Redesigning a Minibinder Against a DUF4376 Domain-Containing Protein from Pseudomonas

The target is a DUF4376 domain-containing protein from Pseudomonas.

Target sequence: MWARIEGGAVAEITDINPAGRFHPSLNWAACPQGVAPGWSFDGESFAQPVAPEQTADDHRKAVAAERYKRETAGITMQGMQIDTGRDSQALITGATVQAMLDPAYALRWKTPAGFVELTAEQIIAVASAARAHVQACFDREADLLDEITAGTFTEAMLQEGWP

Starting binder sequence: QFFDLSNFNLTREQERALREILERFERRNGAGSLGDPTVREILALIALAFALQWAIDQAEDDEERRELMREQDRALREARRLARELRRRRRRQ

Folding the sequences together gives this model.
């Protein structure tokens, strides 16, 4: 397959070797099967153009990935590092329940300096903060998805407004 | 009577955790303590919160996950409110 290149873009495709068949001012490059008019060519590689809806889908994926990173990055509460990974989020639900029903319930929590014992009141406070953080990450994701749908999303927004 | 955990979509780990909580509660509060209507409502909200945790963990749609998390938070807040009320009632006696 051969592609006629005009201004860095594929203008037409042929399965006939162009050598000696076309005006010498026309630029032809050998191309893989599947290359089509509208693709770009940089002198080495062909690239499919990115459709506006495909670009929006890529942004939605990037927003979801950033939300997950921020969601699971942990929080600091009164000098304590609180793990907000998905496993910890599930454990926090169970720990909250036990702390509500048992004032003597205690949980050992991993910190950079070792394990710390949390009281029932501290467990509820930690769990509330962790849930609020995760909820805020999803709220920000929802806001960014609205921006993408509205056509007002910018790449800078990806790094802004997270809790 | 005791709560029938099979009425909720709980994982094996959640079911074990809830069972441990129920056992500990009865040890502290006496046989038949699970008959108190307020306790029963708290436990139903807790079972709901656990079932929602499973759904949250399985959700592939981020908006669905977000809404499930909000529903779970409402259930936990109500359970907390009732637990405070139960403790106030017990202190007055």
């Amino acid at each position: 397959m051969w592609a006629r290149i005009e201004g860095g873009a594929v203008a037409e495709i042929t399965d006939i070797n162009p050598a000696g068949r076309f005006h010498p001012s026309l630029n032809w490059a050998a191309c893989p099967q599947g290359v089509a008019p509208g693709w770009s060519f940089d002198g080495e590689s062909f690239a499919q153009p990115v459709a506006p809806e495909q670009t929006a889908d890529d942004h939605r994926k990037a927003v979801a990935a950033e939300r997950y990173k921020r969601e699971t990055a942990g929080i600091t509460m009164q000098g304590m590092q609180i793990d907000t990974g998905r496993d910890s989020q599930a454990l926090i639900t169970g720990a909250t329940v036990q702390a509500m029903l048992d004032p003597a319930y205690a949980l050992r929590w991993k910190t950079p300096a070792g394990f710390v014992e949390l009281t029932a009141e501290q467990i509820i406070a930690v769990a509330s903060a962790a849930r609020a953080h995760v909820q805020a990450c999803f709220d920000r994701e929802a806001d960014l998805l609205d921006e993408i749908t509205a056509g007002t999303f910018t790449e800078a927004m990806l790094q802004e407004g997270w809790p | 009577q005791f709560f029938d955990l099979s009425n909720f979509n709980l994982t094996r780990e959640q079911e074990r955790a809830l069972r441990e909580i129920l056992e500990r509660f009865e040890r502290r509060n006496g046989a038949g303590s699970l008959g108190d209507p307020t306790v029963r409502e708290i436990l139903a909200l807790i079972a709901l919160a656990f079932a929602l945790q499973w759904a949250i963990d399985q959700a592939e749609d981020d908006e669905e996950r977000r809404e499930l998390m909000r529903e779970q938070d409402r259930a936990l807040r109500e359970a907390r409110r009732l637990a405070r009320e139960l403790r106030r009632r017990r202190r007055r006696q």

Every structure, contact and effect on binding described below was computed by a predictive model, and none was measured in a laboratory.

Trial 1. The starting design served as the first current lead, and the change was Leu43Phe, in the binder's second helix. Leu43 only grazed the target's Leu101. The change was predicted to strengthen binding, so Leu43Phe was carried forward in a new current lead. Phe43 now packed firmly against target Leu101, while the neighboring binder residue Phe50 gave up its contact with target Gly94. A likely reason is that the larger aromatic ring covers more of the greasy leucine.

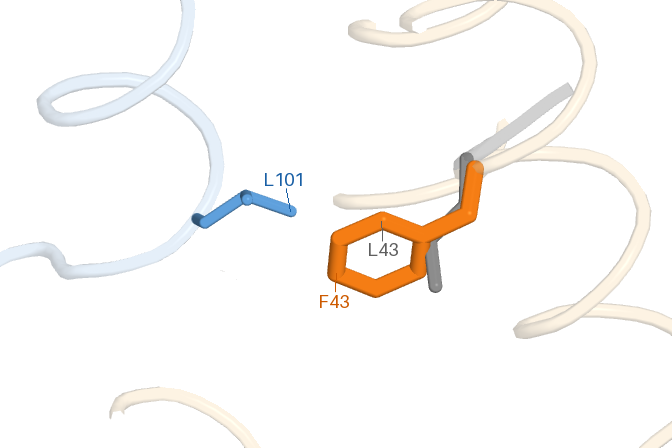
Close-up of Leu43Phe with the target's Leu101; the old side chain is gray, the new one orange and the target blue. The close-ups each come from a single predicted structure, whose polar contacts are dashed; the text goes by what most predictions agree on, which may be fewer bonds.

Trial 2. The change was Arg66Glu, in the binder's third helix. In the current lead, Arg66 lay against the target's Phe138, Asp139 and Ala142 and formed a salt bridge with Asp139. Binding was predicted to weaken greatly, and the current lead stayed as it was. Glu66 kept contact with Phe138 and gained a hydrogen bond to target Gln135, but it now sat near Asp139 with the same negative charge. Swapping attraction for repulsion at Asp139 probably accounts for much of the loss.

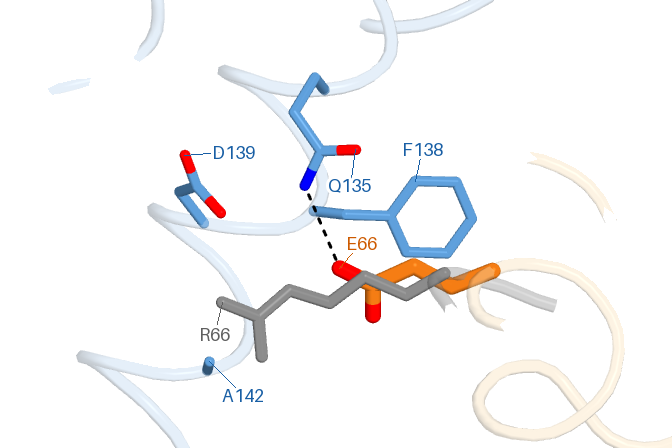
Close-up of Arg66Glu with the target's Gln135, Phe138, Asp139 and Ala142.

Trial 3. The change was Phe43Met, at the position altered in Trial 1. Phe43 packed against target Leu101. The model predicted essentially no change in binding, and the current lead kept its phenylalanine. Met43 packed against the same leucine. Methionine is also large and hydrophobic, which may be why it served about as well.

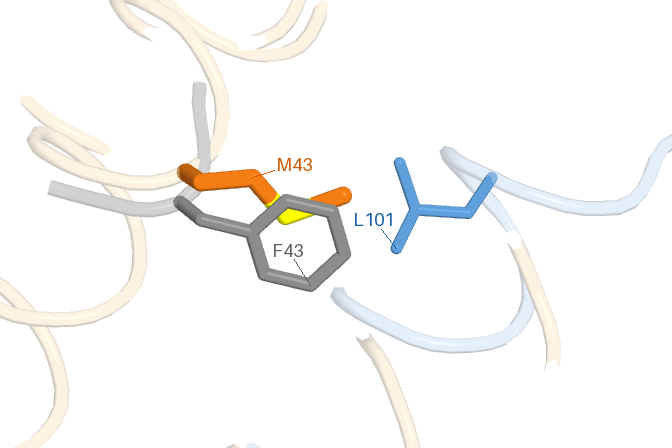
Close-up of Phe43Met with the target's Leu101.

Trial 4. The change was Arg24Tyr, in the binder's first helix, where Arg24 made only slight contact with the target's Gln98 and Tyr105. This was predicted to weaken binding greatly, so the change was dropped. Tyr24 packed against target Asp102 and hydrogen-bonded to it, while the binder's own Arg28 lost its packing on that same aspartate. Binder Ala79 also gained a contact with target Met100. These contacts do not readily explain so large a drop; the loss of a positive charge near acidic Asp102 may have contributed.

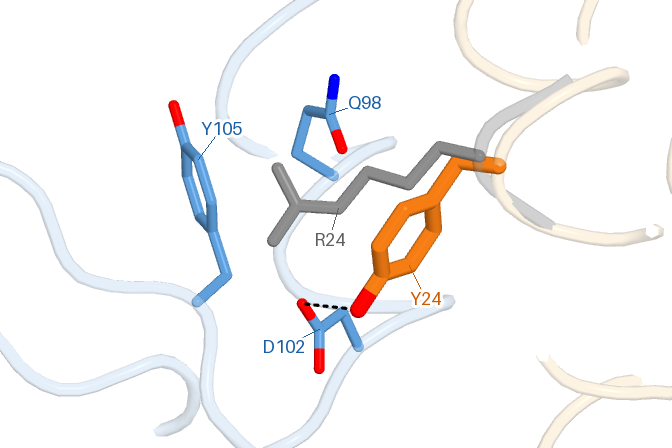
Close-up of Arg24Tyr with the target's Gln98, Asp102 and Tyr105.

Trial 5. Two changes were made together, Arg28Tyr + Arg80Phe. Arg28, in the first helix, packed against target Asp102 and formed a salt bridge with it; Arg80, in the third, lay against the target's Met100 and Ile124. The pair was predicted to weaken binding greatly, and the current lead was retained. The model could not place this variant on the target with any confidence, so no new contacts can be described. Tyrosine cannot replace the salt bridge to Asp102, which may have hurt, but the trial does not separate the two changes.

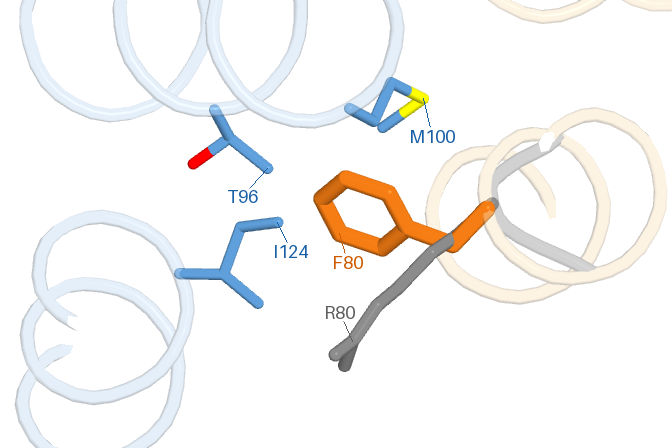
Close-up of Arg80Phe, laid onto the earlier design's pose, with the target's Thr96, Met100 and Ile124.

Trial 6. The change was Gln72Asp, in the third helix. Gln72 hydrogen-bonded to the target's Arg131. Weaker binding was predicted, and the glutamine stayed in the current lead. Asp72 held no lasting contact with the target, even though its charge is opposite to that of Arg131. Elsewhere, binder Ile46 lost target Leu101, binder Arg65 lost target Arg86, and binder Gln53 moved from target Ala90 to Thr93, which binder Leu76 now also touched. Aspartate's shorter side chain perhaps could not maintain the glutamine's contact.

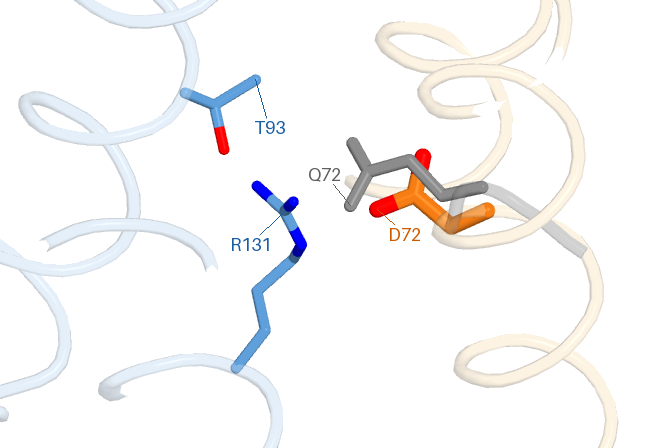
Close-up of Gln72Asp with the target's Thr93 and Arg131.

Trial 7. The change was Ala79Asp, also in the third helix, where the small Ala79 lightly touched the target's Met100. The prediction was a large weakening of binding, and the current lead was unchanged. No reliable placement of the variant on the target emerged, so its contacts are unknown. A plausible cause is the cost of setting a charged side chain beside a hydrophobic methionine.

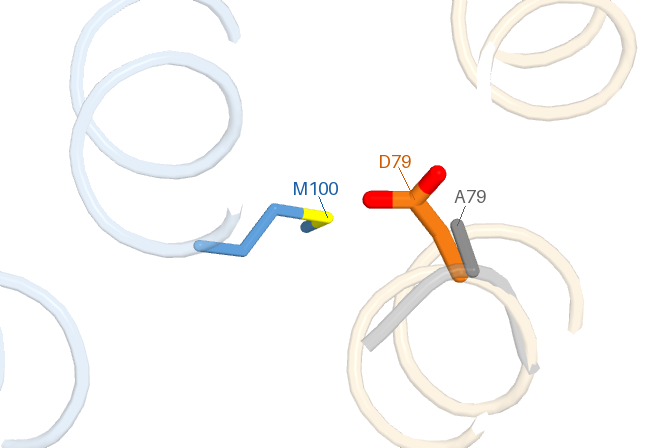
Close-up of Ala79Asp, laid onto the earlier design's pose, with the target's Met100.

Trial 8. The changes were Ile46Val + Arg65Tyr. Ile46, in the second helix, packed against the target's Val97 and Leu101. Arg65, in the third, lay against target Arg86 and Phe138, with its positive charge close to that of Arg86. Together they were predicted to weaken binding, and neither was kept. Val46 held Val97 but lost Leu101, as might be expected of a smaller side chain. Tyr65 kept both of its neighbors and added hydrogen bonds to target Arg86 and Gln89. Binder Phe50 lost target Thr93, and binder Asp62 lost Phe138 and Glu141. Which change did the harm cannot be told from this pair.

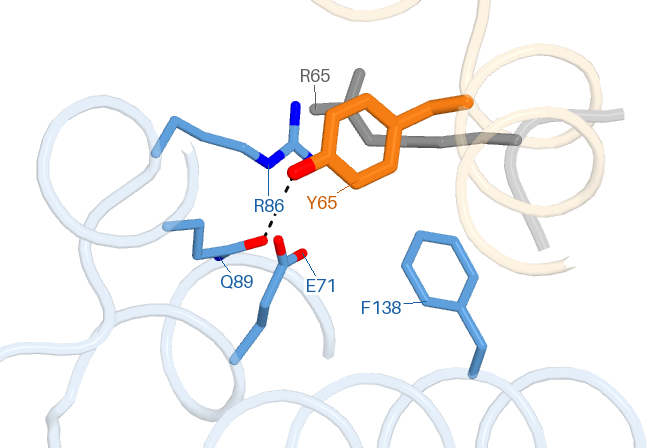
Close-up of Arg65Tyr with the target's Glu71, Arg86, Gln89 and Phe138.

Trial 9. The changes were Phe50Tyr + Ala83Gly. Phe50, in the second helix, packed against target Thr93, and Ala83, in the third, barely met target Met100. The pair was predicted to weaken binding, leaving the current lead in place. Tyr50 packed against the target's Gly94 and Val97 instead, and Gly83 had no lasting contact. Binder Ile21 lost target Val97, and binder Arg87 lost its hydrogen bond to the backbone of target Met100. Glycine tends to loosen a helix, which may have mattered, but the two effects remain entangled.

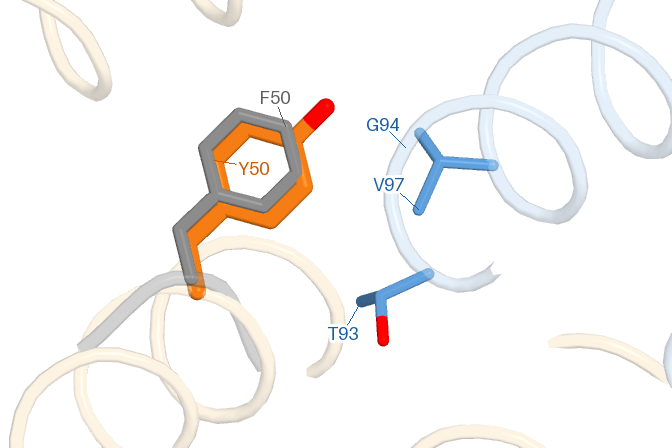
Close-up of Phe50Tyr with the target's Thr93, Gly94 and Val97.

Trial 10. The changes were Leu22Val + Arg66Gly. Leu22, in the first helix, had no lasting contact with the target; Arg66 held Phe138, Asp139 and Ala142, with its salt bridge to Asp139. Binding was again predicted to weaken, and both original residues remained. Val22 was as remote from the target as Leu22, while Gly66 merely brushed Phe138. Losing the charge pairing with Asp139 is a likely contributor, though the pair does not prove it.

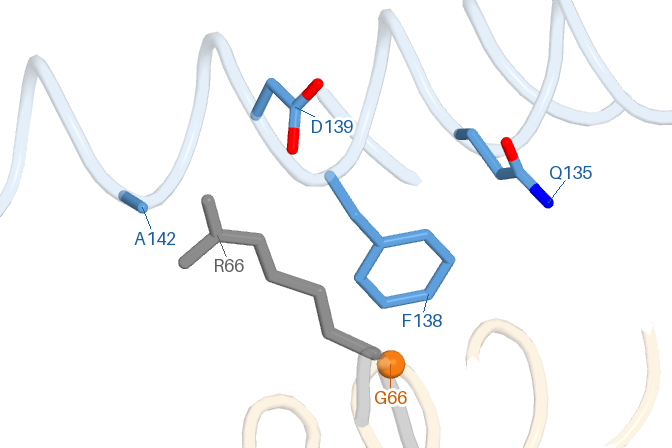
Close-up of Arg66Gly with the target's Gln135, Phe138, Asp139 and Ala142.

Trial 11. The change was Arg28Gln, made alone. Arg28 packed against target Asp102 and formed a salt bridge with it. Predicted binding was about the same, so the arginine stayed in the current lead. Gln28 hydrogen-bonded to Asp102, and binder Gln72 gained a hydrogen bond to target Thr93. A polar, uncharged partner thus seems to be enough for Asp102 here.

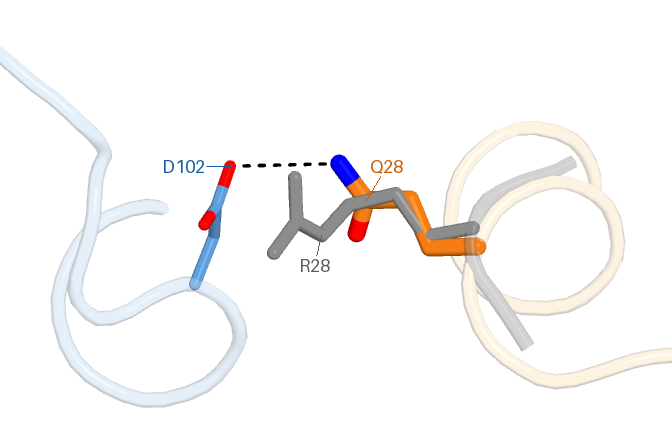
Close-up of Arg28Gln with the target's Asp102.

Trial 12. The change was Phe50Ser, replacing the phenylalanine that packed against target Thr93. It was predicted to weaken binding greatly and was not adopted. Ser50 made no lasting contact with the target. Binder Asp62 also lost its packing on target Glu141, and binder Arg87 its hydrogen bond to the backbone of Met100. The likely cause is the loss of a large hydrophobic surface, which a small polar serine cannot supply.

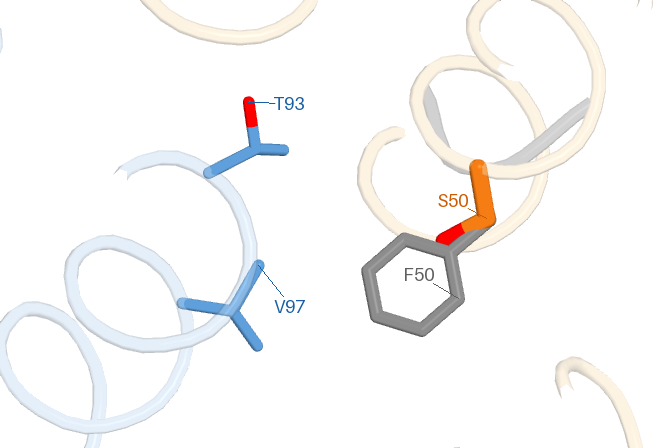
Close-up of Phe50Ser with the target's Thr93 and Val97.

Trial 13. The changes were Asp57Ile + Arg66Leu. Asp57, in the second helix, barely touched target Ala90, and Arg66 held Phe138, Asp139 and Ala142 as before. The pair was predicted to weaken binding greatly, and the current lead stood. Ile57 only grazed target Arg86. Leu66 packed against Phe138 but lost the other two residues. Binder Arg65 formed a salt bridge with target Glu71 while coming close to the like charge of Arg67, and binder Phe50 shifted from Thr93 to Val97. Leucine cannot pair with Asp139, a probable part of the loss, though Asp57Ile may share in it.

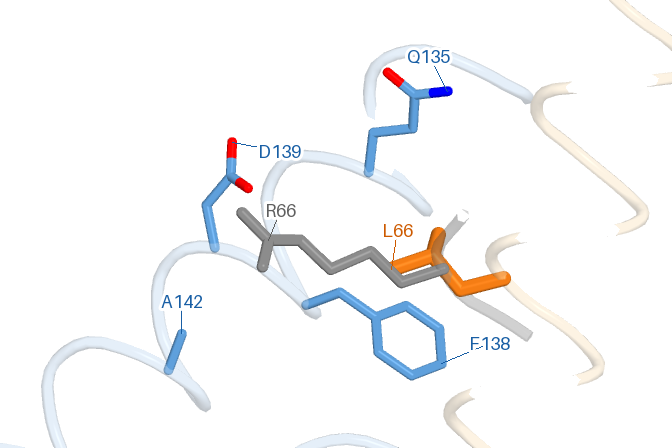
Close-up of Arg66Leu with the target's Gln135, Phe138, Asp139 and Ala142.

Trial 14. The changes were Ala49Val + Arg65Phe. Ala49, in the second helix, had no lasting contact with the target; Arg65 lay against target Arg86 and Phe138, its charge close to that of Arg86. Together they were predicted to strengthen binding, and both joined Leu43Phe in a new current lead. Val49 lightly touched the target's Thr93 and Val97, and Phe65 packed against Arg86 and Phe138. Binder Leu76 gained target Arg131, while Ile21 lost Val97, and Phe50 and Gln53 lost their contacts with Thr93. Removing a positive charge from beside Arg86 may have helped, but the gain belongs to the pair.

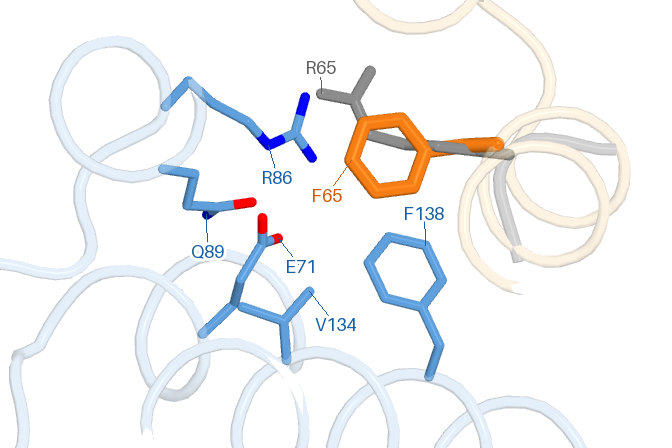
Close-up of Arg65Phe with the target's Glu71, Arg86, Gln89, Val134 and Phe138.

Trial 15. The changes were Arg28Gln + Asp73Thr, made on the new current lead. Arg28 packed against target Asp102, formed a salt bridge with it and hydrogen-bonded to the backbone of target Leu101. Asp73, in the third helix, formed a salt bridge with target Arg131. The model saw no real difference in binding, and the current lead was left alone. Gln28 hydrogen-bonded to Asp102, and Thr73 packed against Arg131 and hydrogen-bonded to it. Polar contacts to the same two target residues may have made up for the lost salt bridges.

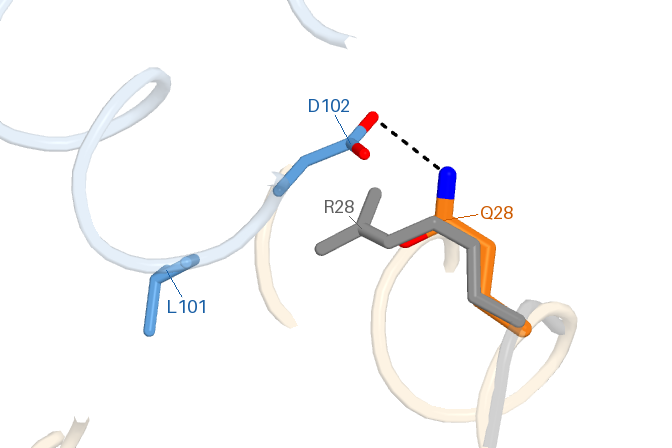
Close-up of Arg28Gln with the target's Leu101 and Asp102.

Trial 16. The change was Asp62Gly, in the third helix. Asp62 formed a salt bridge with target Arg67 and packed against Phe138 and Glu141, despite sharing a negative charge with the latter. Binding was predicted to weaken greatly, so the aspartate remained. Gly62 only skimmed Phe138 and Glu141. Binder Arg66 also lost its packing and salt bridge with target Asp139, and binder Arg24 its hydrogen bond to Gln98, while binder Arg80 gained Met100. The missing charge opposite Arg67 is the most direct explanation.

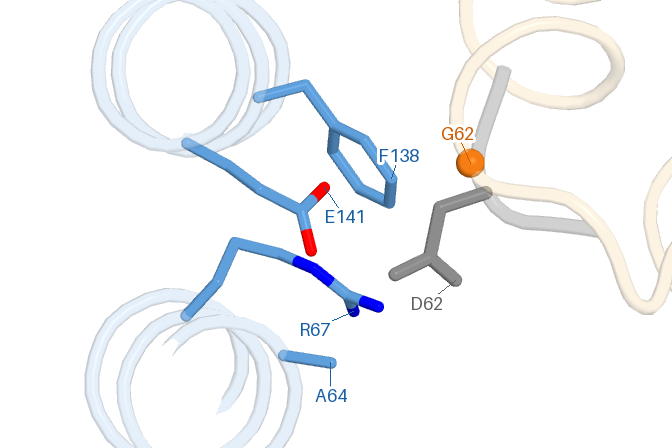
Close-up of Asp62Gly with the target's Ala64, Arg67, Phe138 and Glu141.

Trial 17. The changes were Ile46Tyr + Leu76Tyr. Ile46 packed against target Val97 and Leu101, and Leu76, in the third helix, against target Arg131. The pair was predicted to weaken binding greatly, and the current lead was kept. Yet Tyr46 touched Val97, Met100 and Leu101, and Tyr76 touched Thr96, Met100 and Arg131. Binder Arg24 even gained a salt bridge with Asp102. On the other side, binder Asp62 lost Phe138 and Glu141, and Arg66 its packing on Asp139. The contacts alone do not explain the result; two bulky rings may have strained the fit.

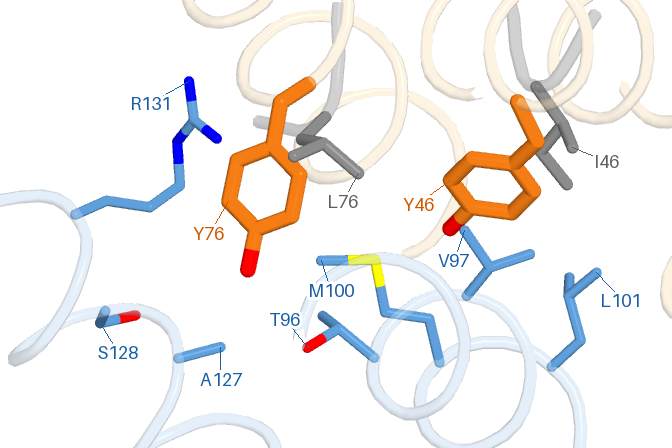
Close-up of Ile46Tyr and Leu76Tyr with the target's Thr96, Val97, Met100, Leu101, Ala127, Ser128 and Arg131.

The best design overall was therefore the lead set in Trial 14, which carries Leu43Phe, Ala49Val and Arg65Phe. It is predicted to bind far more strongly than the starting design, though whether it binds at all is untested.

Final binder sequence: QFFDLSNFNLTREQERALREILERFERRNGAGSLGDPTVREIFALIALVFALQWAIDQAEDDEEFRELMREQDRALREARRLARELRRRRRRQ

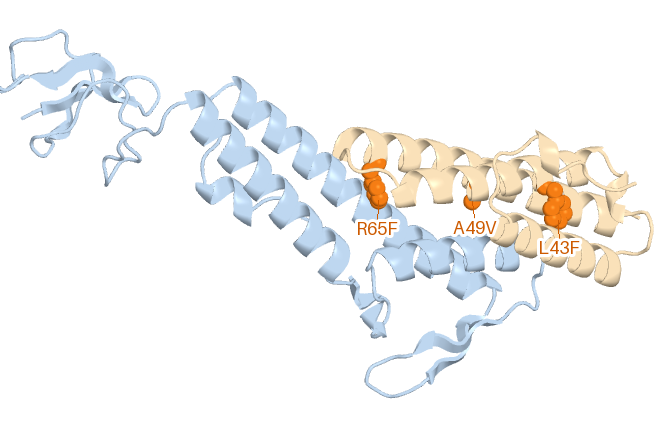
The whole final complex, with the target in pale blue, the binder in pale orange and the side chains that differ from the start as orange spheres.

What this target wants from a binder, as far as the predictions go, is a hydrophobic second helix and a third helix whose charges match the target's.

On the second helix, position 43 favors a large hydrophobic side chain against target Leu101; phenylalanine and methionine were rated alike, and phenylalanine above leucine. Position 50 favors phenylalanine over serine, although this was tested only before Trial 14. Isoleucine at 46 fits Val97 and Leu101, and the valine and tyrosine versions both fared worse, but always alongside a second change.

On the third helix, the clearest charge preferences are aspartate at 62, facing target Arg67, and arginine at 66, facing Asp139. Glycine at 62 and glutamate at 66 were each costly alone; glycine and leucine at 66 also did poorly, in company with other changes. Position 65 accepts phenylalanine between Arg86 and Phe138, though its benefit cannot be separated from that of valine at 49. Position 72 favors glutamine over aspartate near Arg131, while position 73 seems to tolerate either aspartate or threonine. Position 79 should stay small and uncharged beside Met100.

On the first helix, position 28 needs a polar partner for Asp102, and arginine or glutamine will do. Position 24 favors arginine over tyrosine, for reasons the contacts leave unclear.

The predictions advise against placing negative charge near Asp139, putting a charge against Met100, or trimming the phenylalanine at 50. They also warn that added contacts do not guarantee a better design: the paired tyrosines at 46 and 76 touched more of the target and still fared much worse.